# Fitting a nanobody to a YcxB-like protein

The target, a YcxB-like domain-containing protein from Tenacibaculum: MEASLKSKKYCIISSERNSYQLDLGHKTIELTFCQLLVLRKKIKYYTSFDKLEKLLNGDNYVLIFLADKSHLLYLDIPHLIELKDLIESIFI

The starting binder, a 118-residue nanobody: QVQLVESGGGLVQAGGSLRLSCAASGSVDSITLTGWYRQAPGKERELVAAITFGSGTRYYADSVKGRFTISRDNAKNTVYLQMNSLKPEDTAVYYCAAISDDPNSFYWGQGTQVTVSS

Computed backbone of the complex, before any changes:
């Protein structure tokens, strides 16, 4: 059984076998549950108050390695917030 | 294009309250985050509070936690900063800022002066 969650630009699809597909539109990244938790932790780090303040005053993007460094994401602030909201909705 | 207009600043005695408003117009559906910054004379601009438009997650600087509350009225496209228990250290020009995702741009209001007398 698959379940999907969508945001404005992103989609995440989960399966019964502890597999998650993160669809970014231009590419799809397959994550285990453990890799999803690592991504969640990284997203929480970059969306903390101190990091958001630095992003707003500086380069206003982040680079995130995920899936054990098999993928690199470039996320500007709106996409970072959107991904955070999508990932957190999984754990509600 | 997004236009932001702040209001609600003024002079208040320590311990008092003010409510700042940030009314947004234009391409408001593209806004993903609105925040309040402040800049006191001779100091760097600092983020005070922010709210995301998707989840409504709220962020506060440690210096204002428990005293300031950011909120949003979706029907009016307006973000508020309720400032309670004001201190002279809160004296600054307060700016509303918004981040848009189409185009990916930063928008600023004109600023509103908040002055807290002891």
């Amino acid at each position: 059984m698959e379940a999907s969650l969508k945001s404005k630009k992103y989609c995440i699809i989960s399966s019964e076998r502890n597999s998650y597909q993160l669809d970014l539109g231009h590419k799809t990244i397959e994550l285990t549950f453990c890799q999803l938790l690592v991504l969640r932790k990284k997203i929480k780090y970059y969306t903390s108050f101190d990091k958001l303040e630095k992003l707003l005053n500086g380069d206003n993007y982040v680079l995130i390695f995920l899936a054990d460094k098999s993928h690199l994401l470039y996320l500007d602030i709106p996409h970072l917030i959107e991904l955070k909201d999508l990932i957190e909705s999984i754990f509600i | 294009q997004v236009q932001l207009v702040e209001s609600g600043g003024g002079l208040v005695q320590a311990g008092g309250s003010l409510r700042l408003s940030c009314a947004a117009s234009g391409s408001v559906d593209s806004i993903t985050l609105t925040g309040w910054y402040r800049q006191a004379p001779g100091k760097e601009r600092e983020l005070v509070a922010a709210i995301t438009f998707g989840s409504g997650t709220r962020y506060y600087a440690d210096s204002v936690k428990g005293r300031f509350t950011i909120s949003r009225d979706n029907a009016k496209n307006t973000v508020y900063l309720q400032m309670n228990s004001l201190k002279p250290e809160d004296t600054a020009v307060y700016y509303c800022a918004a981040i848009s995702d189409d185009p990916n741009s930063f928008y600023w209001g004109q600023g509103t002066q908040v002055t807290v007398s002891s």

The site was largely helical. One stretch of the target offered Phe49, Leu52 and Leu56, another ran from Pro78 through Ile81 to Asp85, and Lys8 and Lys9 sat in a nearby loop. Numbering is sequential along each chain, with no antibody scheme applied. Substituted residues always belong to the binder, and the residues they touch to the target.

Every structure and effect on binding below was computed, not measured.

## CDR2 and the target's helices

The first step put phenylalanine in place of CDR2's Tyr59, which rested against the target's Phe49 and Leu52. The model made this binder neither tighter nor looser, so the start remained the current lead. Phe59 kept only the Leu52 contact, and the hydroxyl appeared dispensable.

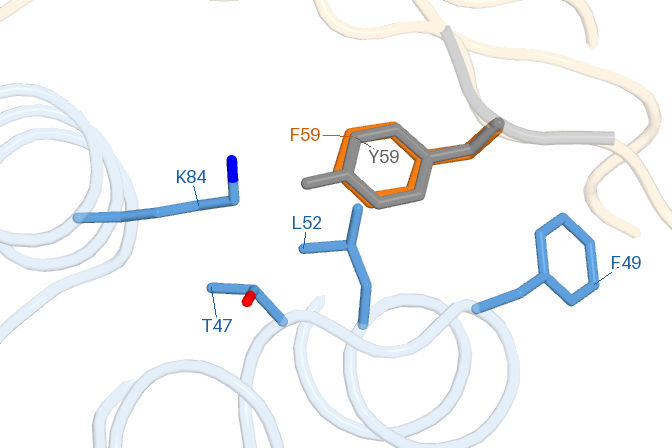
Phenylalanine in place of Tyr59 near target Phe49 and Leu52, with the old side chain gray, the new one orange and target residues blue. Throughout, dashed lines are the polar contacts of just the one model drawn; only those that persist from model to model count as bonds in the text.

Next came phenylalanine in place of Gly54, which grazed Asp85, and leucine in place of Ser55, which hydrogen-bonded to it. Predicted affinity exceeded that of the start, and this became the current lead. Phe54 lay against Lys6, Ser7, Asp85 and Leu86, while Leu55 kept the backbone bond and covered Asp85, Glu88 and Ser89. Together they probably buried surface that the small residues had left open.

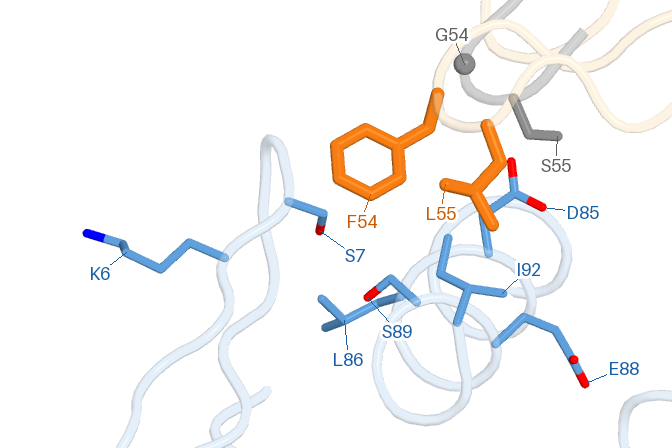
Phenylalanine at 54 and leucine at 55, with target Lys6, Ser7, Asp85, Leu86, Glu88 and Ser89.

Glycine in place of that Leu55 was paired with tyrosine in place of CDR3's Asp102, which brushed Lys9. The pair seemed to hurt modelled binding badly. No reliable pose emerged; losing the leucine's packing is one plausible cause.

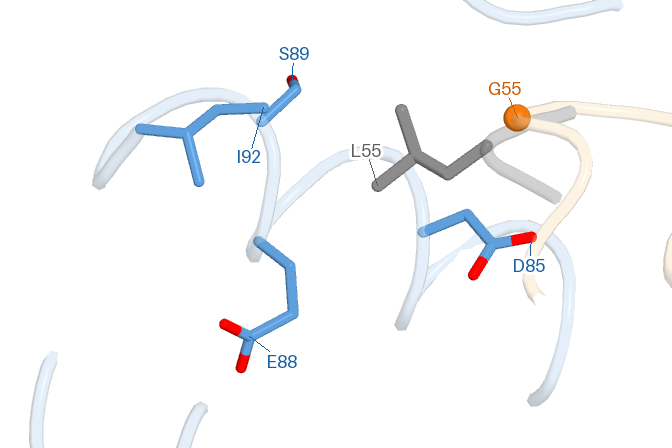
Glycine in place of Leu55, with target Asp85, Glu88 and Ser89.

## Around Pro78 and Asp85

Valine went in place of CDR1's Thr32, which had marginal contact with Pro78 and Ile81. Expected affinity was about unchanged, and the current lead stood. Val32 met Pro78 and Glu82, but the binder's Asp101 lost its salt bridge to Lys8, perhaps offsetting the gain.

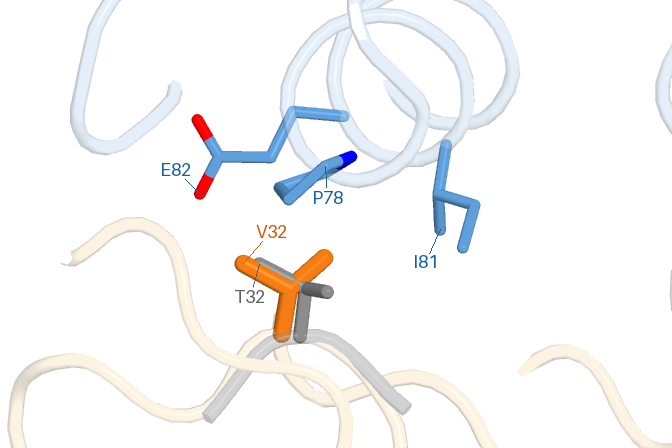
Valine in place of Thr32, with target Pro78, Ile81 and Glu82.

Serine in place of Asp101 addressed a CDR3 residue that paired with Lys8 but sat near the like-charged Glu82. On its own, it appeared binding-neutral in the model and was not kept. Ser101 touched His79, and the binder's Asp102 paired with Lys9. An attraction and a repulsion had probably been removed together.

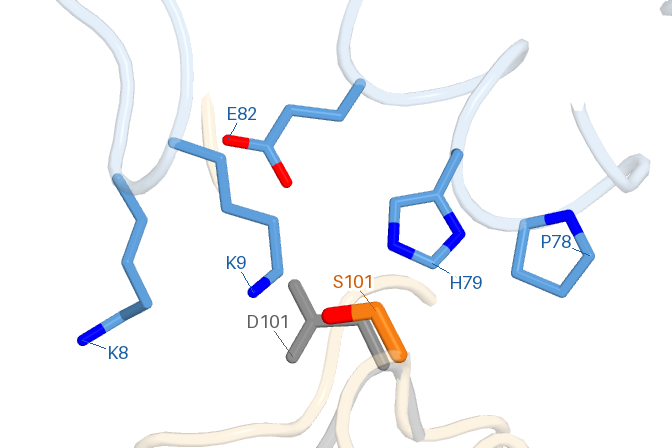
Serine in place of Asp101, with target Lys8, Lys9, His79 and Glu82.

One step combined aspartate in place of Leu55, on the Asp85 helix; glutamate in place of Asp102, near Lys9; and threonine in place of Phe106, which touched the target's own Leu55. The prediction classed it as strongly affinity-reducing. No pose was trustworthy, though a carboxylate beside Asp85 and Glu88 would be expected to repel them.

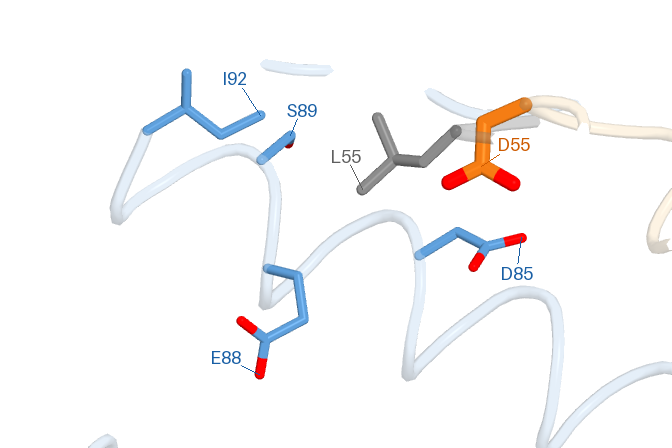
Aspartate in place of binder Leu55, with target Asp85, Glu88 and Ser89.

Leucine in place of CDR3's Ile99 altered a contact with the target's Leu55 and Pro78. It likely made a tighter binder, by the calculation, and became the current lead. Leu99 sat against Ile77 and Pro78. Branching farther from the backbone may suit this hydrophobic patch better.

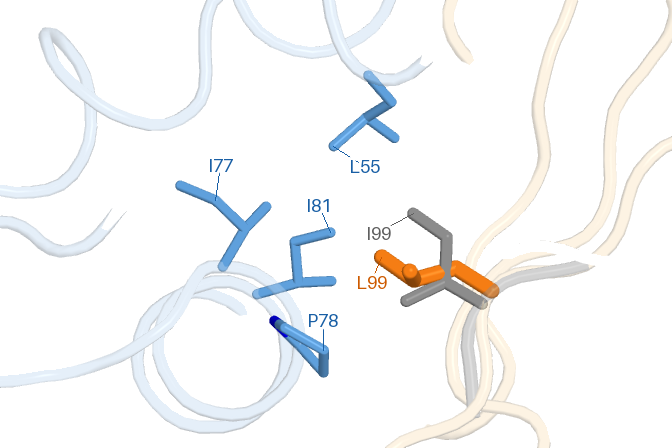
Leucine in place of Ile99, with target Leu55, Ile77 and Pro78.

Aspartate in place of the binder's Leu55, whose reach now included Ile92, returned alongside isoleucine in place of Asn104, which bonded to Asp76 and touched Pro78. Computed affinity trailed the current lead's by far, with no dependable pose. Charge repulsion and a lost hydrogen bond were both possible causes.

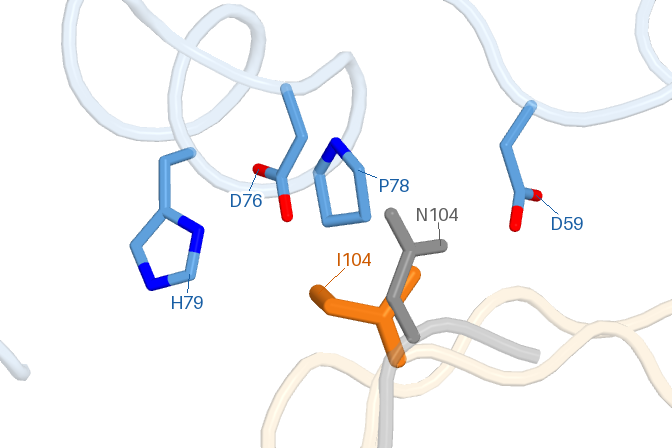
Isoleucine in place of Asn104, laid onto the earlier design's pose near target Asp76 and Pro78.

Valine in place of Thr32, which skimmed Lys8, Pro78 and Ile81, was tried with proline in place of Phe106, still against the target's Leu55. This seemed to hurt predicted binding. Val32 touched Ile81, Pro106 made no lasting contact, and the binder's Tyr37 left Leu56. Since valine had been neutral earlier, the backbone-constraining proline was the likelier cause.

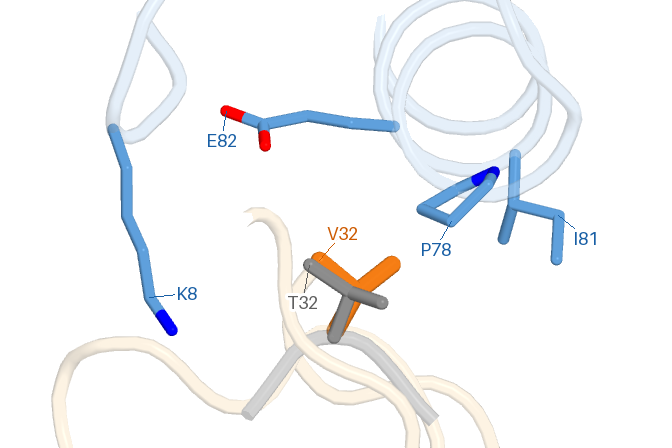
Valine in place of Thr32, with target Lys8, Pro78 and Ile81.

## The charged edge and CDR3

Serine went back in place of Leu55 on the Asp85 helix, with asparagine in place of Asp101, between Lys8 and Glu82. With both in the sequence, expected affinity was far lower. Asn101 bonded to Lys9 and Glu82, and Ser55 to Asp85, but the packing along Glu88, Ser89 and Ile92 vanished. Extra hydrogen bonds apparently could not replace that coverage.

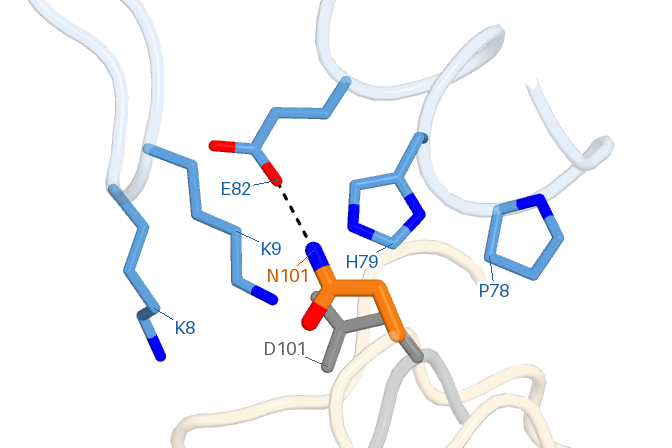
Asparagine in place of Asp101, with target Lys9, Pro78, His79 and Glu82.

Valine in place of CDR2's Gly56, just touching Asp85, came with glycine in place of Asp101, the partner of Lys8. Together they appeared to disfavor modelled binding heavily. Val56 found no stable partner, and Gly101 only grazed Pro78 and His79. The contacts explain little, though either change could have disturbed a loop's shape.

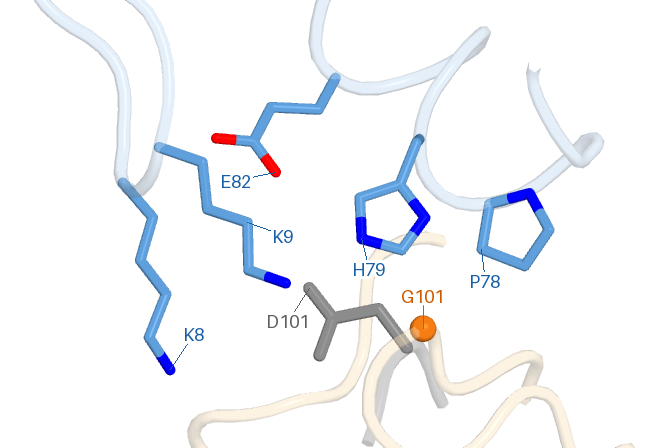
Glycine in place of Asp101, with target Lys8, Pro78 and His79.

Within CDR3, leucine went in place of Ser100, at the edge of Pro78; serine in place of Asp101, opposite Lys8; and leucine in place of Phe106, against the target's Leu55. The prediction was affinity-neutral, and the current lead stayed. Positions 100 and 101 made only faint contact, while Leu106 met the target's Leu55 and Leu56, suggesting that no ring was needed there.

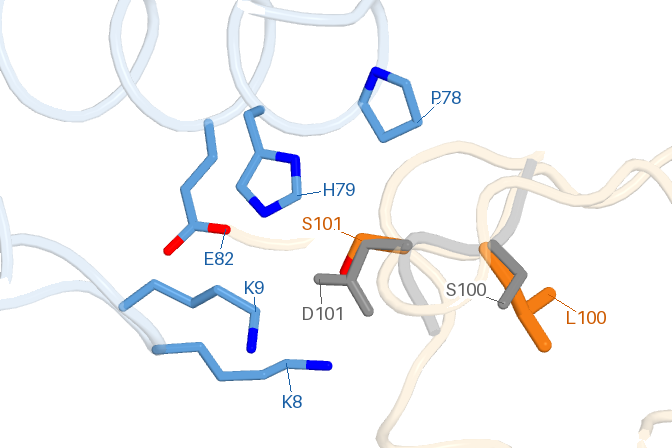
Leucine at 100 and serine at 101, with target Lys9, Pro78 and His79.

## Between Leu52 and Ile81

Phenylalanine in place of Tyr59, which now touched Leu52 and bonded to Lys84, joined leucine in place of Ser100, beside Pro78, and lysine in place of Phe106, on the target's Leu55. The trio likely tightened binding in the model and became the current lead. Phe59 nestled among Thr47, Leu52 and Lys84, Leu100 stayed peripheral, and Lys106 hydrogen-bonded to the backbone of Leu56. The first two had appeared in neutral variants, which hints at the lysine without isolating it.

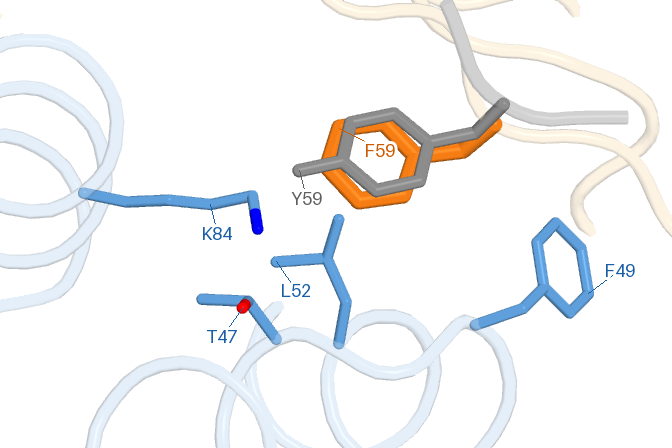
Phenylalanine in place of Tyr59, with target Thr47, Leu52 and Lys84.

Another step put valine in place of Thr32, now against Pro78 and Ile81; alanine in place of Phe59, among Thr47, Leu52 and Lys84; and phenylalanine in place of the peripheral Leu100. Predicted affinity fell far short of the current lead's. Val32 kept Pro78 and Phe100 scarcely reached it, while Ala59 merely brushed Phe49. The space left by the ring at 59 was the probable problem.

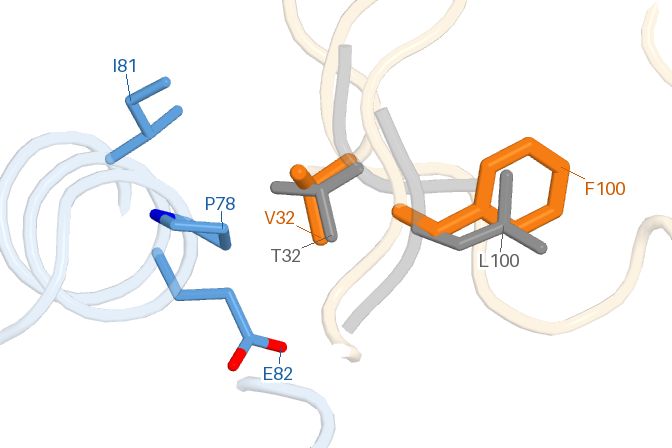
Valine at 32 and phenylalanine at 100, with target Pro78 and Ile81.

Isoleucine in place of CDR1's Leu33 changed a residue spanning the target's Leu56 and Ile81. This alone seemed to damage computed binding severely. Ile33 reached only Ile81, and the binder's Thr32 lost its contact there. Leucine's shape was apparently needed to bridge the two helices.

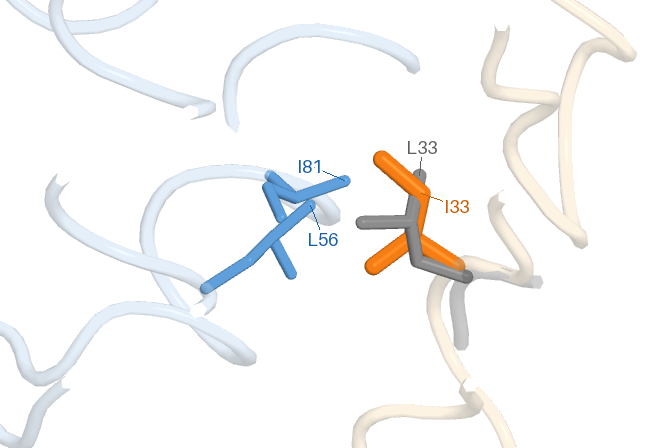
Isoleucine in place of Leu33, with target Leu56 and Ile81.

## From Lys8 to Ser89

Valine in place of Thr32, against Pro78 and Ile81, was combined with tyrosine in place of CDR2's Phe53, which had no consistent contact. Expected affinity was higher, making this the current lead. Val32 added Glu82, Tyr53 lay against Lys8, and the binder's Ser30 backbone bonded to that lysine as Asp101 released it. A better fit around Lys8 may explain the gain, although tyrosine was never tried alone.

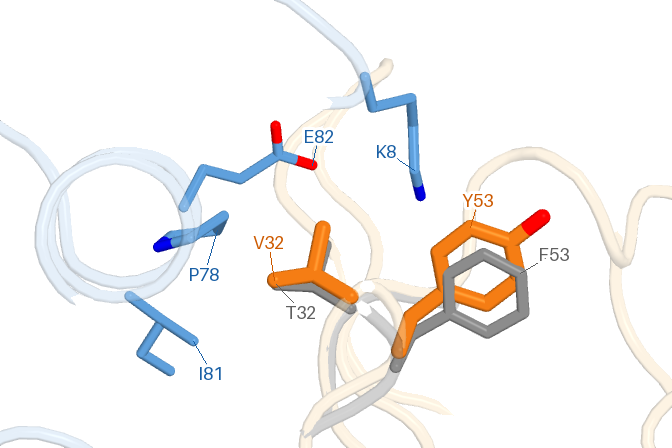
Valine at 32 and tyrosine at 53, with target Lys8, Pro78, Ile81 and Glu82.

Lysine in place of Phe54, which covered Lys6, Ser7 and Asp85, came with phenylalanine in place of Leu100, near Pro78, and isoleucine in place of Asn104, the partner of Asp76. The set appeared strongly unfavorable to predicted binding, and no credible pose formed. A positive charge beside Lys6 may have contributed, as may the lost Asp76 bond.

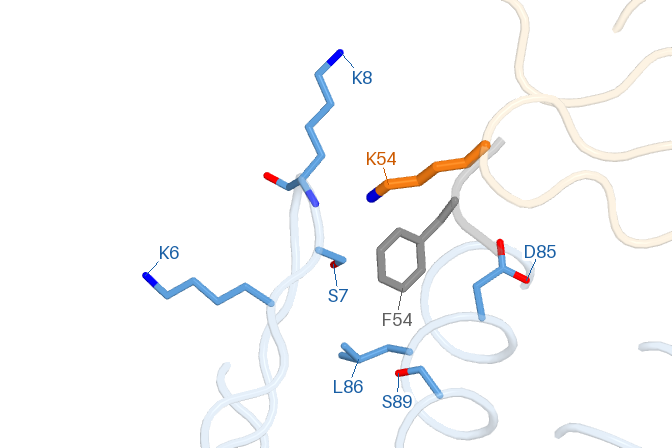
Lysine in place of Phe54, with target Lys6, Ser7 and Asp85.

Valine in place of Leu55 shortened the side chain lying along Asp85, Glu88 and Ser89. The model classed it as sharply affinity-reducing. Val55 touched the same residues but lost the backbone bond to Asp85, and the binder's Phe54 left Ser7. Branching close to the backbone probably displaced the loop.

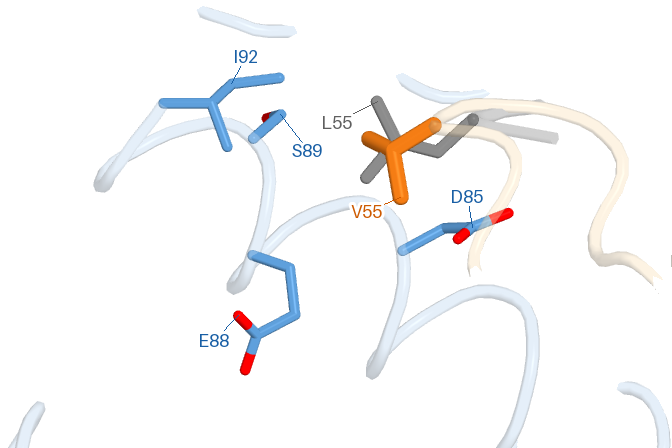
Valine in place of Leu55, with target Asp85, Glu88 and Ser89.

Isoleucine went in place of both CDR2's Thr52, which touched Ile81 and bonded to Asp85, and Leu55, on the same helix. This likely made a much looser binder, with no convincing predicted pose. Position 52 lost its hydroxyl and position 55 again branched near the backbone; either could have mattered.

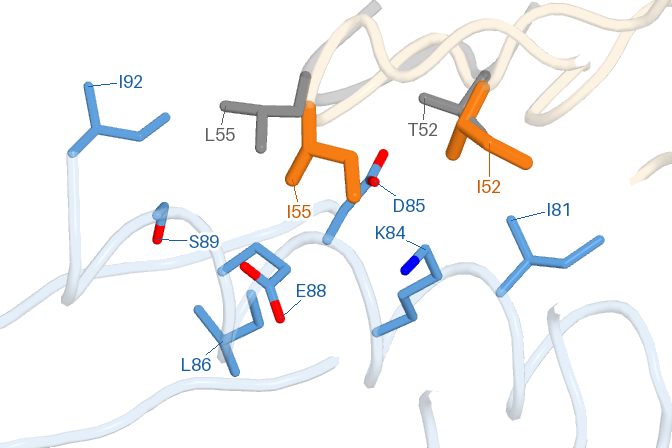
Isoleucine at 52 and 55, laid onto the earlier design's pose near target Ile81, Asp85, Glu88 and Ser89.

## What the target wants

The best design carried Val32, Tyr53, Phe54, Leu55, Phe59, Leu99, Leu100 and Lys106. It was predicted to bind far better than the start, with a confidently modelled interface.

Its sequence: QVQLVESGGGLVQAGGSLRLSCAASGSVDSIVLTGWYRQAPGKERELVAAITYFLGTRFYADSVKGRFTISRDNAKNTVYLQMNSLKPEDTAVYYCAALLDDPNSKYWGQGTQVTVSS

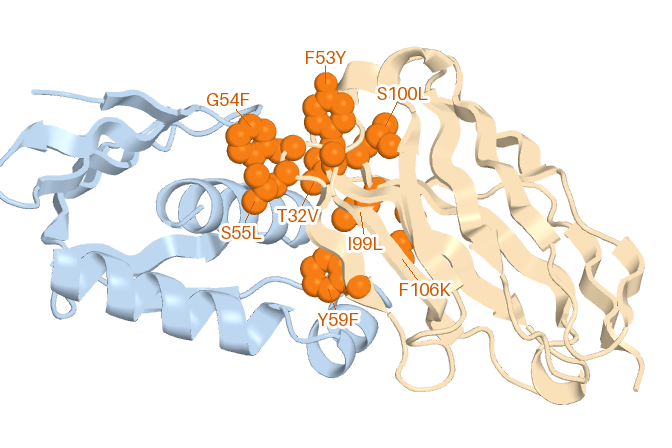
The final complex, with the target pale blue, the binder pale orange and side chains that differ from the start as orange spheres.

The predictions favor leucine at three binder positions: 33, bridging the target's Leu56 and Ile81; 55, along Asp85 to Ser89; and 99, against Ile77 and Pro78. Shape counted as well as hydrophobicity, since isoleucine or valine fared worse in direct comparisons. They also favor rings at 53, 54 and 59, and hydrogen bonds from Thr52 to Asp85, Asn104 to Asp76 and Lys106 to the Leu56 backbone, though that evidence came mostly from combined substitutions.

Binder positions 32, 100 and 101 looked more forgiving, and the salt bridge to Lys8 seemed expendable. The predictions argue against small, acidic or beta-branched residues at 55 and, less directly, against lysine at 54, valine at 56, alanine at 59 and proline at 106.